Side-chain swaps in a minibinder against Robertkochia dihydrofolate reductase

The target is dihydrofolate reductase from Robertkochia.

Target sequence: MKNVILYVASSLDGYVATPDHGVKWLETLENPDGTDYGYQDFIAGIDTIIMGRKSYEVVRNFDMAWPYADKQVYIVSRQHDLVIDTPNTQLLKGDLLEEIEKLKNVWGDKNIWLLGGGLTTRSLLEHQCIEELMLFTAPVLLGEGIPLFPASKMKIKLSLIDHKAYPSGMTFNHYRIIKE

Starting minibinder: MKFPEAAIYFKSKDEKVVEQLREDLKDIAEEFEKIGENYRVVAKSKEALENFLKSKNGLEKYKTKKGFSVIVIIGGKLKYAHSPNGSYERLPFI

All structures here, and all verdicts on binding, were computed rather than measured.

Trial 1, F10E+K11F+G36D, brought a large predicted loss. The binder's Lys11 had hydrogen-bonded to the backbone of target Phe62 and rested against Met64 and Ala65. A phenylalanine side chain cannot make that bond, but the variant could not be placed reliably on the target, so the cause remained uncertain.

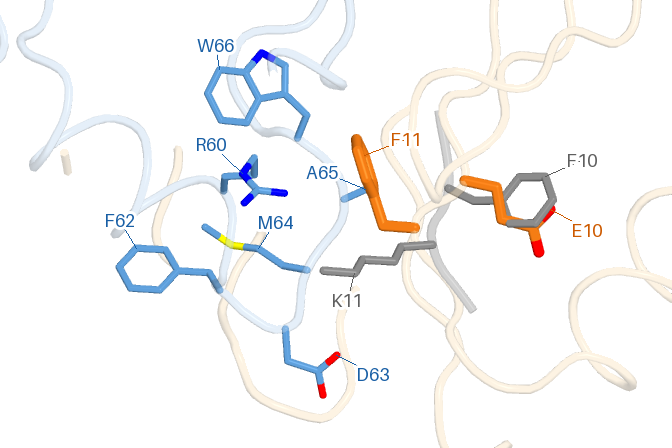
K11F and F10E laid onto the earlier pose near target Phe62, Met64 and Ala65, with old side chains gray, new ones orange and target residues blue. In every panel, a dashed line is a polar contact in that particular model; the text follows the consensus of the predictions, so the two can differ.

In trial 2, F3K+Y9F+L91Y was predicted to bind more weakly than the starting design. Binder Phe3 had lain against target Asp70, Lys71, Gln72 and Asn88, whereas lysine only grazed the surface. Phe9 kept target Ala69 but lost Pro87. The bulkier Tyr91 met target Glu27 and Phe62 instead of Tyr39, Met64 and Pro67, suggesting that it did not fit the leucine's place.

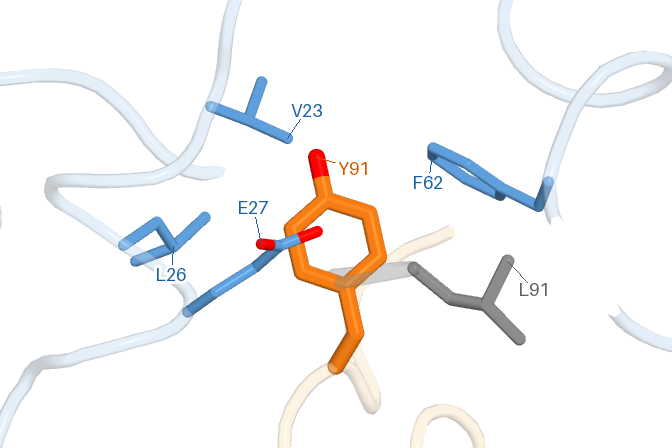
L91Y near target Glu27 and Phe62, with the old binder laid onto the new pose.

The calculation favored trial 3, F3I+G67E, which became the working design. Binder Ile3 retained target Asp70 and Lys71 while giving up Gln72 and Asn88, and binder Met1 now reached Gln72. Position 67 had no lasting target contact before or after. These small shifts did not clearly explain the gain.

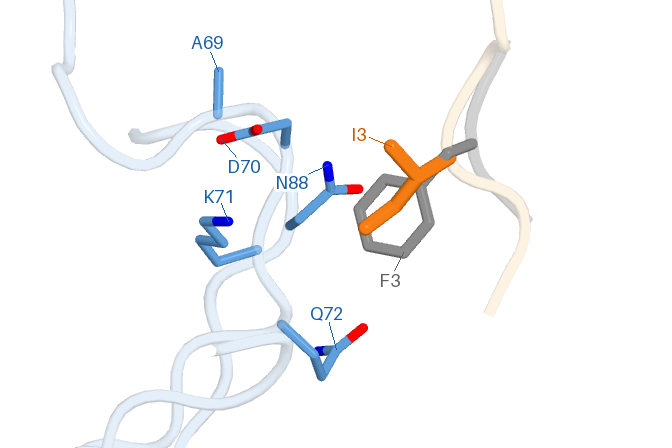
F3I beside target Asp70, Lys71, Gln72 and Asn88.

Trial 4, I35A+I73V+F93M, was predicted to destabilize the complex greatly, and gave no trustworthy pose. Binder Ile35 had covered target Thr86 and Pro87, Ile73 had touched Asp70, and Phe93 had nestled among Ala9, Leu26, Tyr37, Phe136 and Met170. Shortening both isoleucines and replacing a rigid ring with a flexible chain may have loosened all these patches.

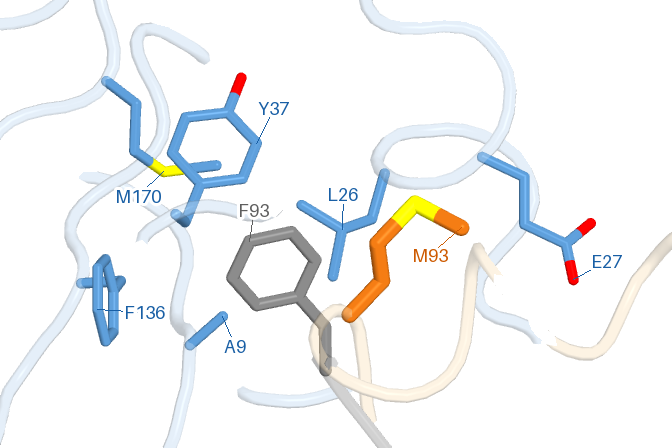
F93M among target Ala9, Leu26, Tyr37, Phe136 and Met170.

V70E+S83G+R90K, in trial 5, was strongly disfavored by the calculation. Binder Arg90 had formed a salt bridge with target Glu27 and leaned on Phe62, while Val70 only brushed Ala65 and Ser83 made no steady contact. Lysine preserves the charge, so the other swaps may have disturbed the binder's own fold, though no reliable pose was available to tell.

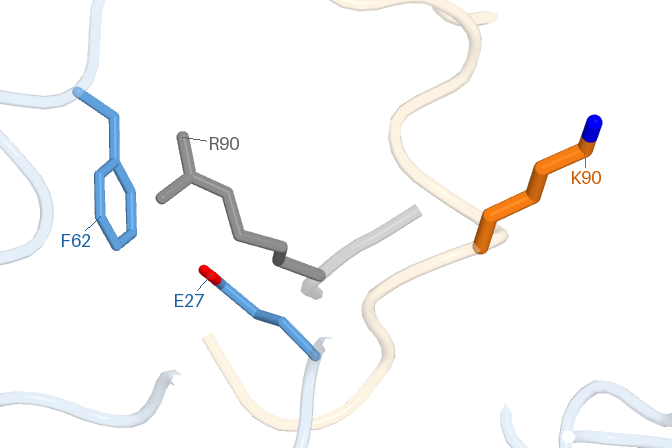
R90K laid onto the earlier pose near target Glu27 and Phe62.

Trial 6 combined E37K+K77E+H82Y for a large predicted gain, and all three swaps were carried forward. Binder Lys77 had no stable partner, but Glu77 formed a salt bridge with target Lys110. Next door, the backbone of binder Leu78 gained a hydrogen bond to target Asp70, although some packing elsewhere was lost. Lys37 only skimmed the target and Tyr82 had no steady contact. The charge reversal at 77 was thus the likeliest contributor, though it was not tested alone.

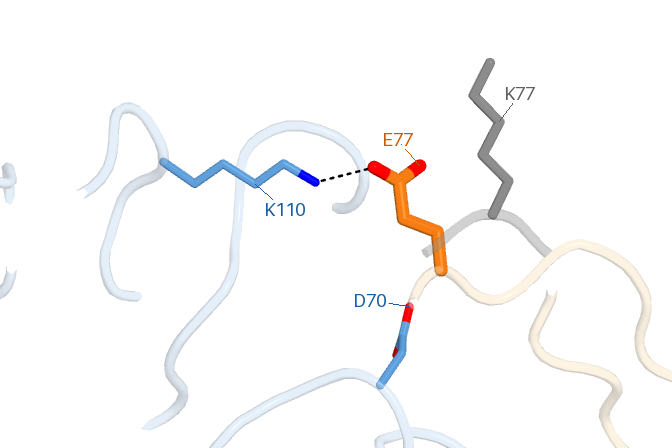
K77E near target Lys110 and Asp70, with the old binder laid onto the new pose.

With K11R+I35L+G76W in trial 7, binding was predicted to be much weaker. The swaps changed the binder's hydrogen-bond donor to target Phe62, reshaped the side chain over Thr86 and Pro87, and put a large ring where glycine had grazed Asp70. Crowding was plausible, but the variant's placement was too uncertain to show it.

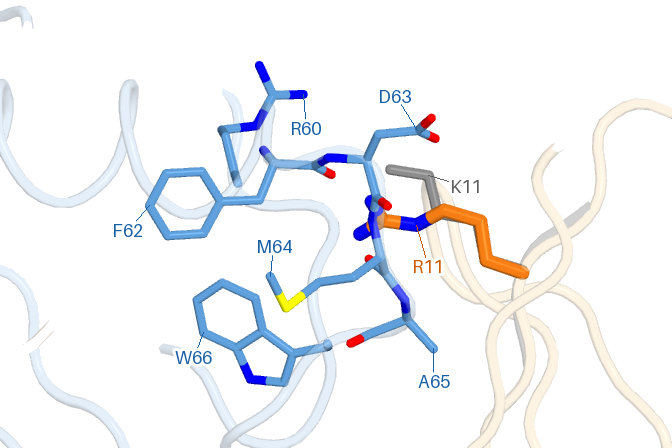
K11R laid onto the earlier pose near target Phe62, Asp63, Met64 and Ala65.

Trial 8, G36H+I71L+S87V, carried a heavy predicted loss. The binder shifted on the target. Ile71 had touched target Ala69, whereas Leu71 met Val59, Phe62 and Met64, and the Val87 backbone bonded to target Ser55. Meanwhile binder Met1 lost its hold on target Gln72 and Thr89, and Ile3 left Asp70. The new contacts apparently did not make up for the original arrangement.

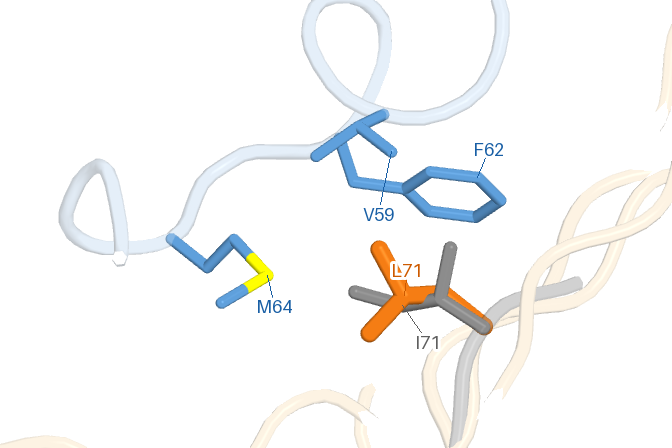
I71L near target Val59, Phe62 and Met64, with the old binder laid onto the new pose.

In trial 9, E77K+L91E was predicted to destabilize the complex severely, and no dependable pose emerged. Lysine at binder position 77 could not keep the salt bridge to target Lys110. Binder Leu91 had sat against target Tyr39, Met64 and Pro67, largely nonpolar surroundings where a carboxylate would probably pay for shedding its water.

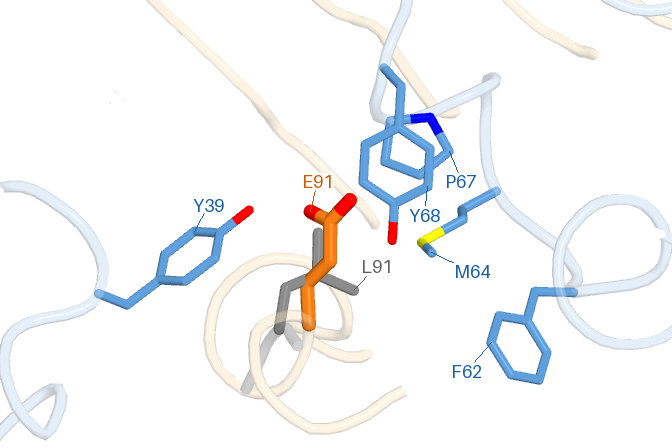
L91E near target Tyr39, Met64 and Pro67.

The calculation strongly disfavored trial 10, F10Y+K11R+Y88F. Binder Arg11 kept the lysine's contacts and added a salt bridge to target Asp63 and a hydrogen bond to the Met64 backbone. Tyr10, like Phe10, hardly touched Ala65. However, Phe88 lacked the hydroxyl that had bonded to the target's Ala65 backbone, though it still covered Met64 and Pro67, and binder Leu91 left target Tyr39. Extra contacts at one position did not ensure a better prediction overall.

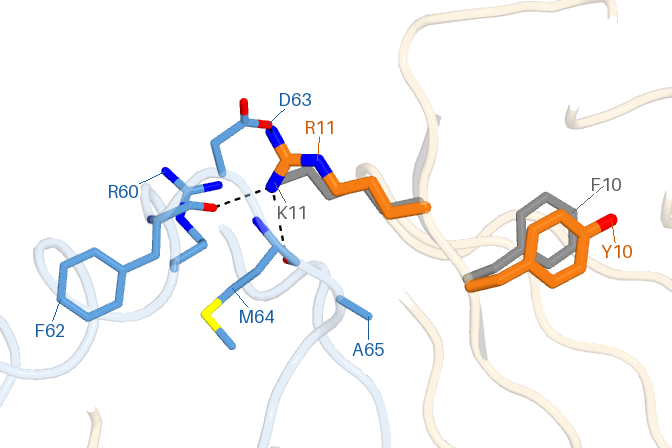
K11R and F10Y beside target Phe62, Asp63, Met64 and Ala65.

Trial 11, I3K+E77K, was predicted to bind far more weakly. Binder Lys3 traded the isoleucine's packing on target Asp70 and Asn88 for a hydrogen bond to the Asp70 backbone, and Met1 lost target Gln72 and Thr89. Restoring Lys77 removed the salt bridge with target Lys110. This supported the value of an acid at 77, though the swap at 3 could share the blame.

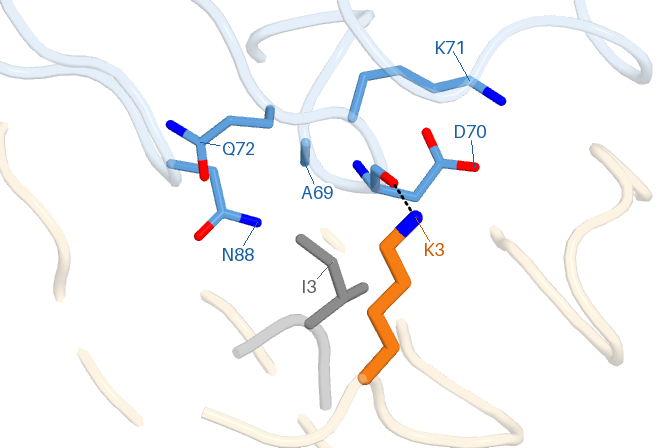
I3K near target Asp70, Lys71 and Asn88.

A large predicted loss followed Y88L+I94M in trial 12. Binder Leu88 still touched target Met64 but lost Pro67 and the hydrogen bond to Ala65. Met94 lay against target Phe62 as isoleucine had, and binder Arg90 regained a salt bridge to target Glu27. The missing tyrosine looked the more likely cause.

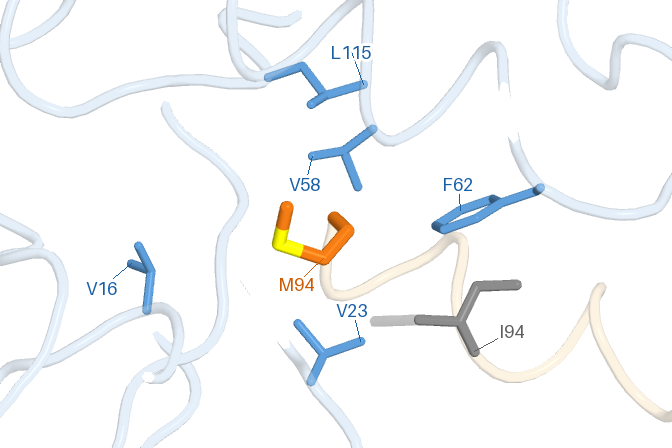
I94M beside target Phe62 and Val23, with the old binder laid onto the new pose.

Trial 13, Y9F+L78M, was strongly disfavored by the calculation. Binder Phe9 kept target Ala69 and Pro87, and Met78 kept both the packing and the backbone hydrogen bond to Asp70. Only the contact between binder Leu91 and target Tyr39 disappeared, so the contacts explained little of so large a drop.

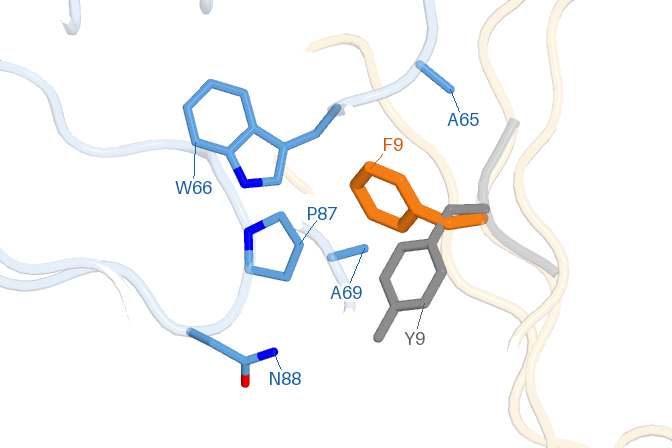
Y9F beside target Ala69 and Pro87.

K11M+K37H+P92L, in trial 14, was predicted to bind much more weakly and could not be positioned with confidence. Methionine resembles binder Lys11 in shape but lacks the amino group that bonded to target Phe62. Binder Pro92 had rested on target Tyr7, Tyr39 and Trp113, and its ring may also have kept the binder's tail in shape. Lys37 had been only marginally in contact.

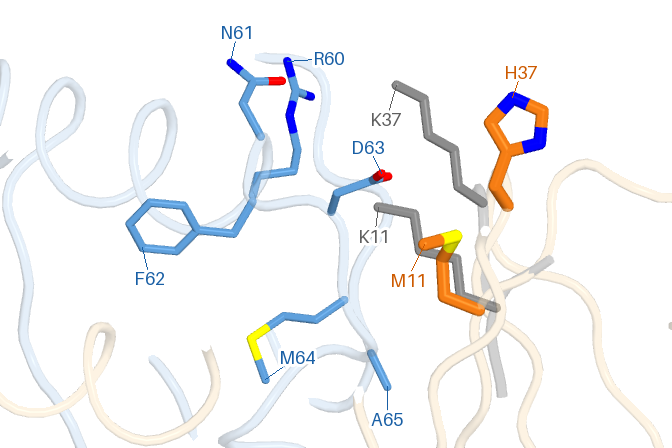
K11M and K37H near target Asn61, Phe62, Met64 and Ala65.

For trial 15, F10W+E77S+F93M, the predicted loss was large, with no credible pose. Binder Ser77 lacked the charge to pair with target Lys110, and Met93 removed the ring that had sat among target Tyr7, Ala9, Leu26, Tyr37 and Phe136. Tryptophan also enlarged binder position 10, which had scarcely touched the target. Any of these could have contributed.

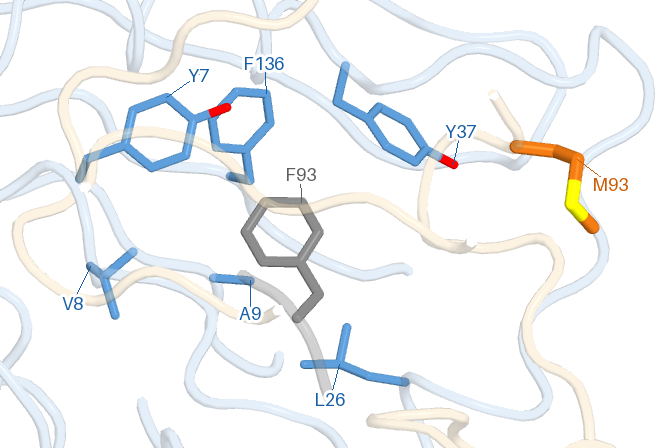
F93M laid onto the earlier pose among target Tyr7, Ala9, Leu26, Tyr37 and Phe136.

Trial 16, F10W+Y88Q+L91T, was predicted to destabilize the complex substantially. Binder Trp10 and Gln88 made no lasting target contact, and Thr91 only brushed target Tyr39. Tyr88 and Leu91 had together covered target Met64 and Pro67, with the tyrosine also bonding to Ala65. Smaller, more polar side chains seemed unable to replace that cover.

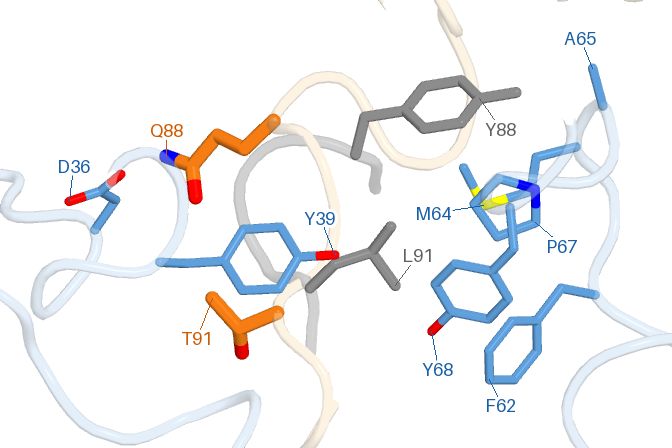
L91T and Y88Q near target Tyr39, Met64, Ala65 and Pro67.

In trial 17, E31S+I71V+L78I was predicted to bind more tightly and became the working design. The shorter binder Val71 rested on target Ala65 rather than Ala69. Ile78 preserved the leucine's packing and backbone hydrogen bond to target Asp70, and position 31 stayed without steady contact. Valine and isoleucine suit strands, where both swaps sat, but the contacts alone did not account for the gain.

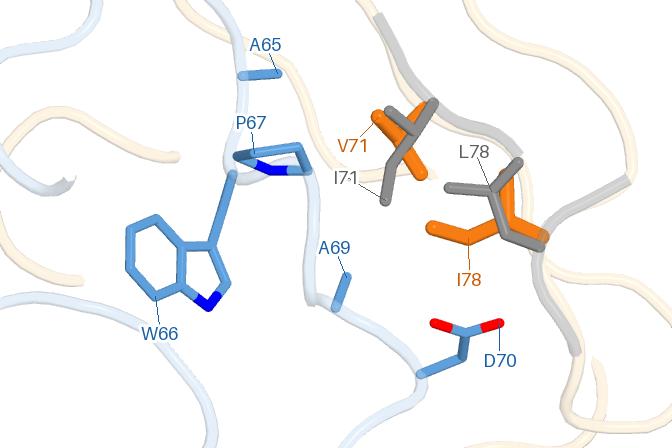
L78I and I71V beside target Ala65, Ala69 and Asp70.

Trial 18, G76F+I78R, gave a predicted loss. Binder Arg78 kept the contacts with target Asp70 and added a hydrogen bond to the Pro67 backbone, while Phe76, like glycine, only grazed Asp70. Binder Met1 lost target Asn88. The contacts offered no clear reason, though losing a flexible loop glycine may have been costly.

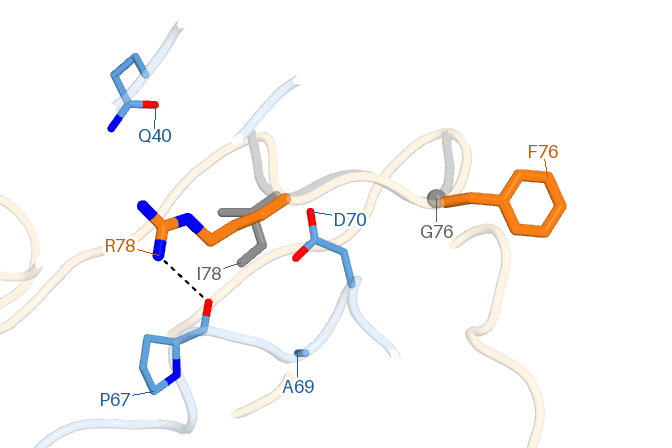
I78R and G76F near target Pro67 and Asp70.

The best design overall came from trial 17. It carried F3I+E31S+E37K+G67E+I71V+K77E+H82Y+L78I, had a confidently modelled interface, and was predicted to bind much more tightly than the starting design.

Final minibinder: MKIPEAAIYFKSKDEKVVEQLREDLKDIAESFEKIGKNYRVVAKSKEALENFLKSKNGLEKYKTKKEFSVVVIIGGEIKYAYSPNGSYERLPFI

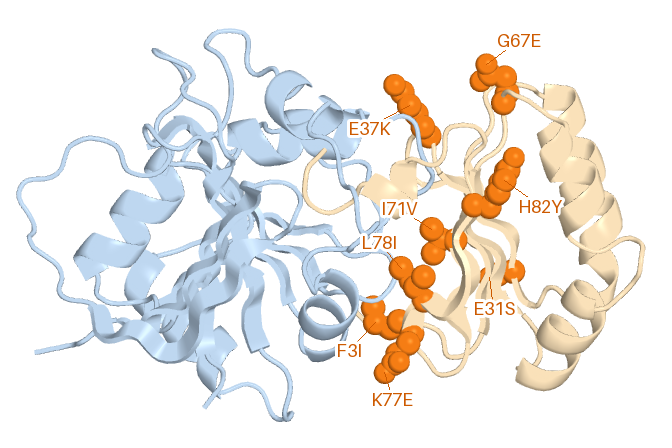
The whole final complex, with the target pale blue, the binder pale orange and side chains that differ from the start as orange spheres.

The predictions favored a binder that gripped the target's loop from Phe62 to Asp70 through backbone hydrogen bonds and close packing. Binder Lys11, Asn38, Ser69 and Tyr88 bonded to that loop's backbone, with Tyr88 also covering Met64 and Pro67, and the backbone of Ile78 bonded to Asp70. Compact branched side chains suited binder positions 3, 71 and 78, and an acid at 77 complemented target Lys110. Binder Tyr9 and Ile35 covered target Pro87. The binder's tail supplied a largely nonpolar anchor, with Leu91 and Pro92 on target Tyr39, Ile94 on Phe62, and the Phe93 ring among Tyr7, Ala9, Leu26, Tyr37, Phe136 and Met170.

The calculations disfavored variants that replaced binder Tyr9, Lys11, Ile35, Tyr88, Leu91 or Phe93, even conservatively, as well as those with lysine at 3, a bulky ring at 76 or no negative charge at 77. Because the swaps always came in groups, these preferences are inferences about each position.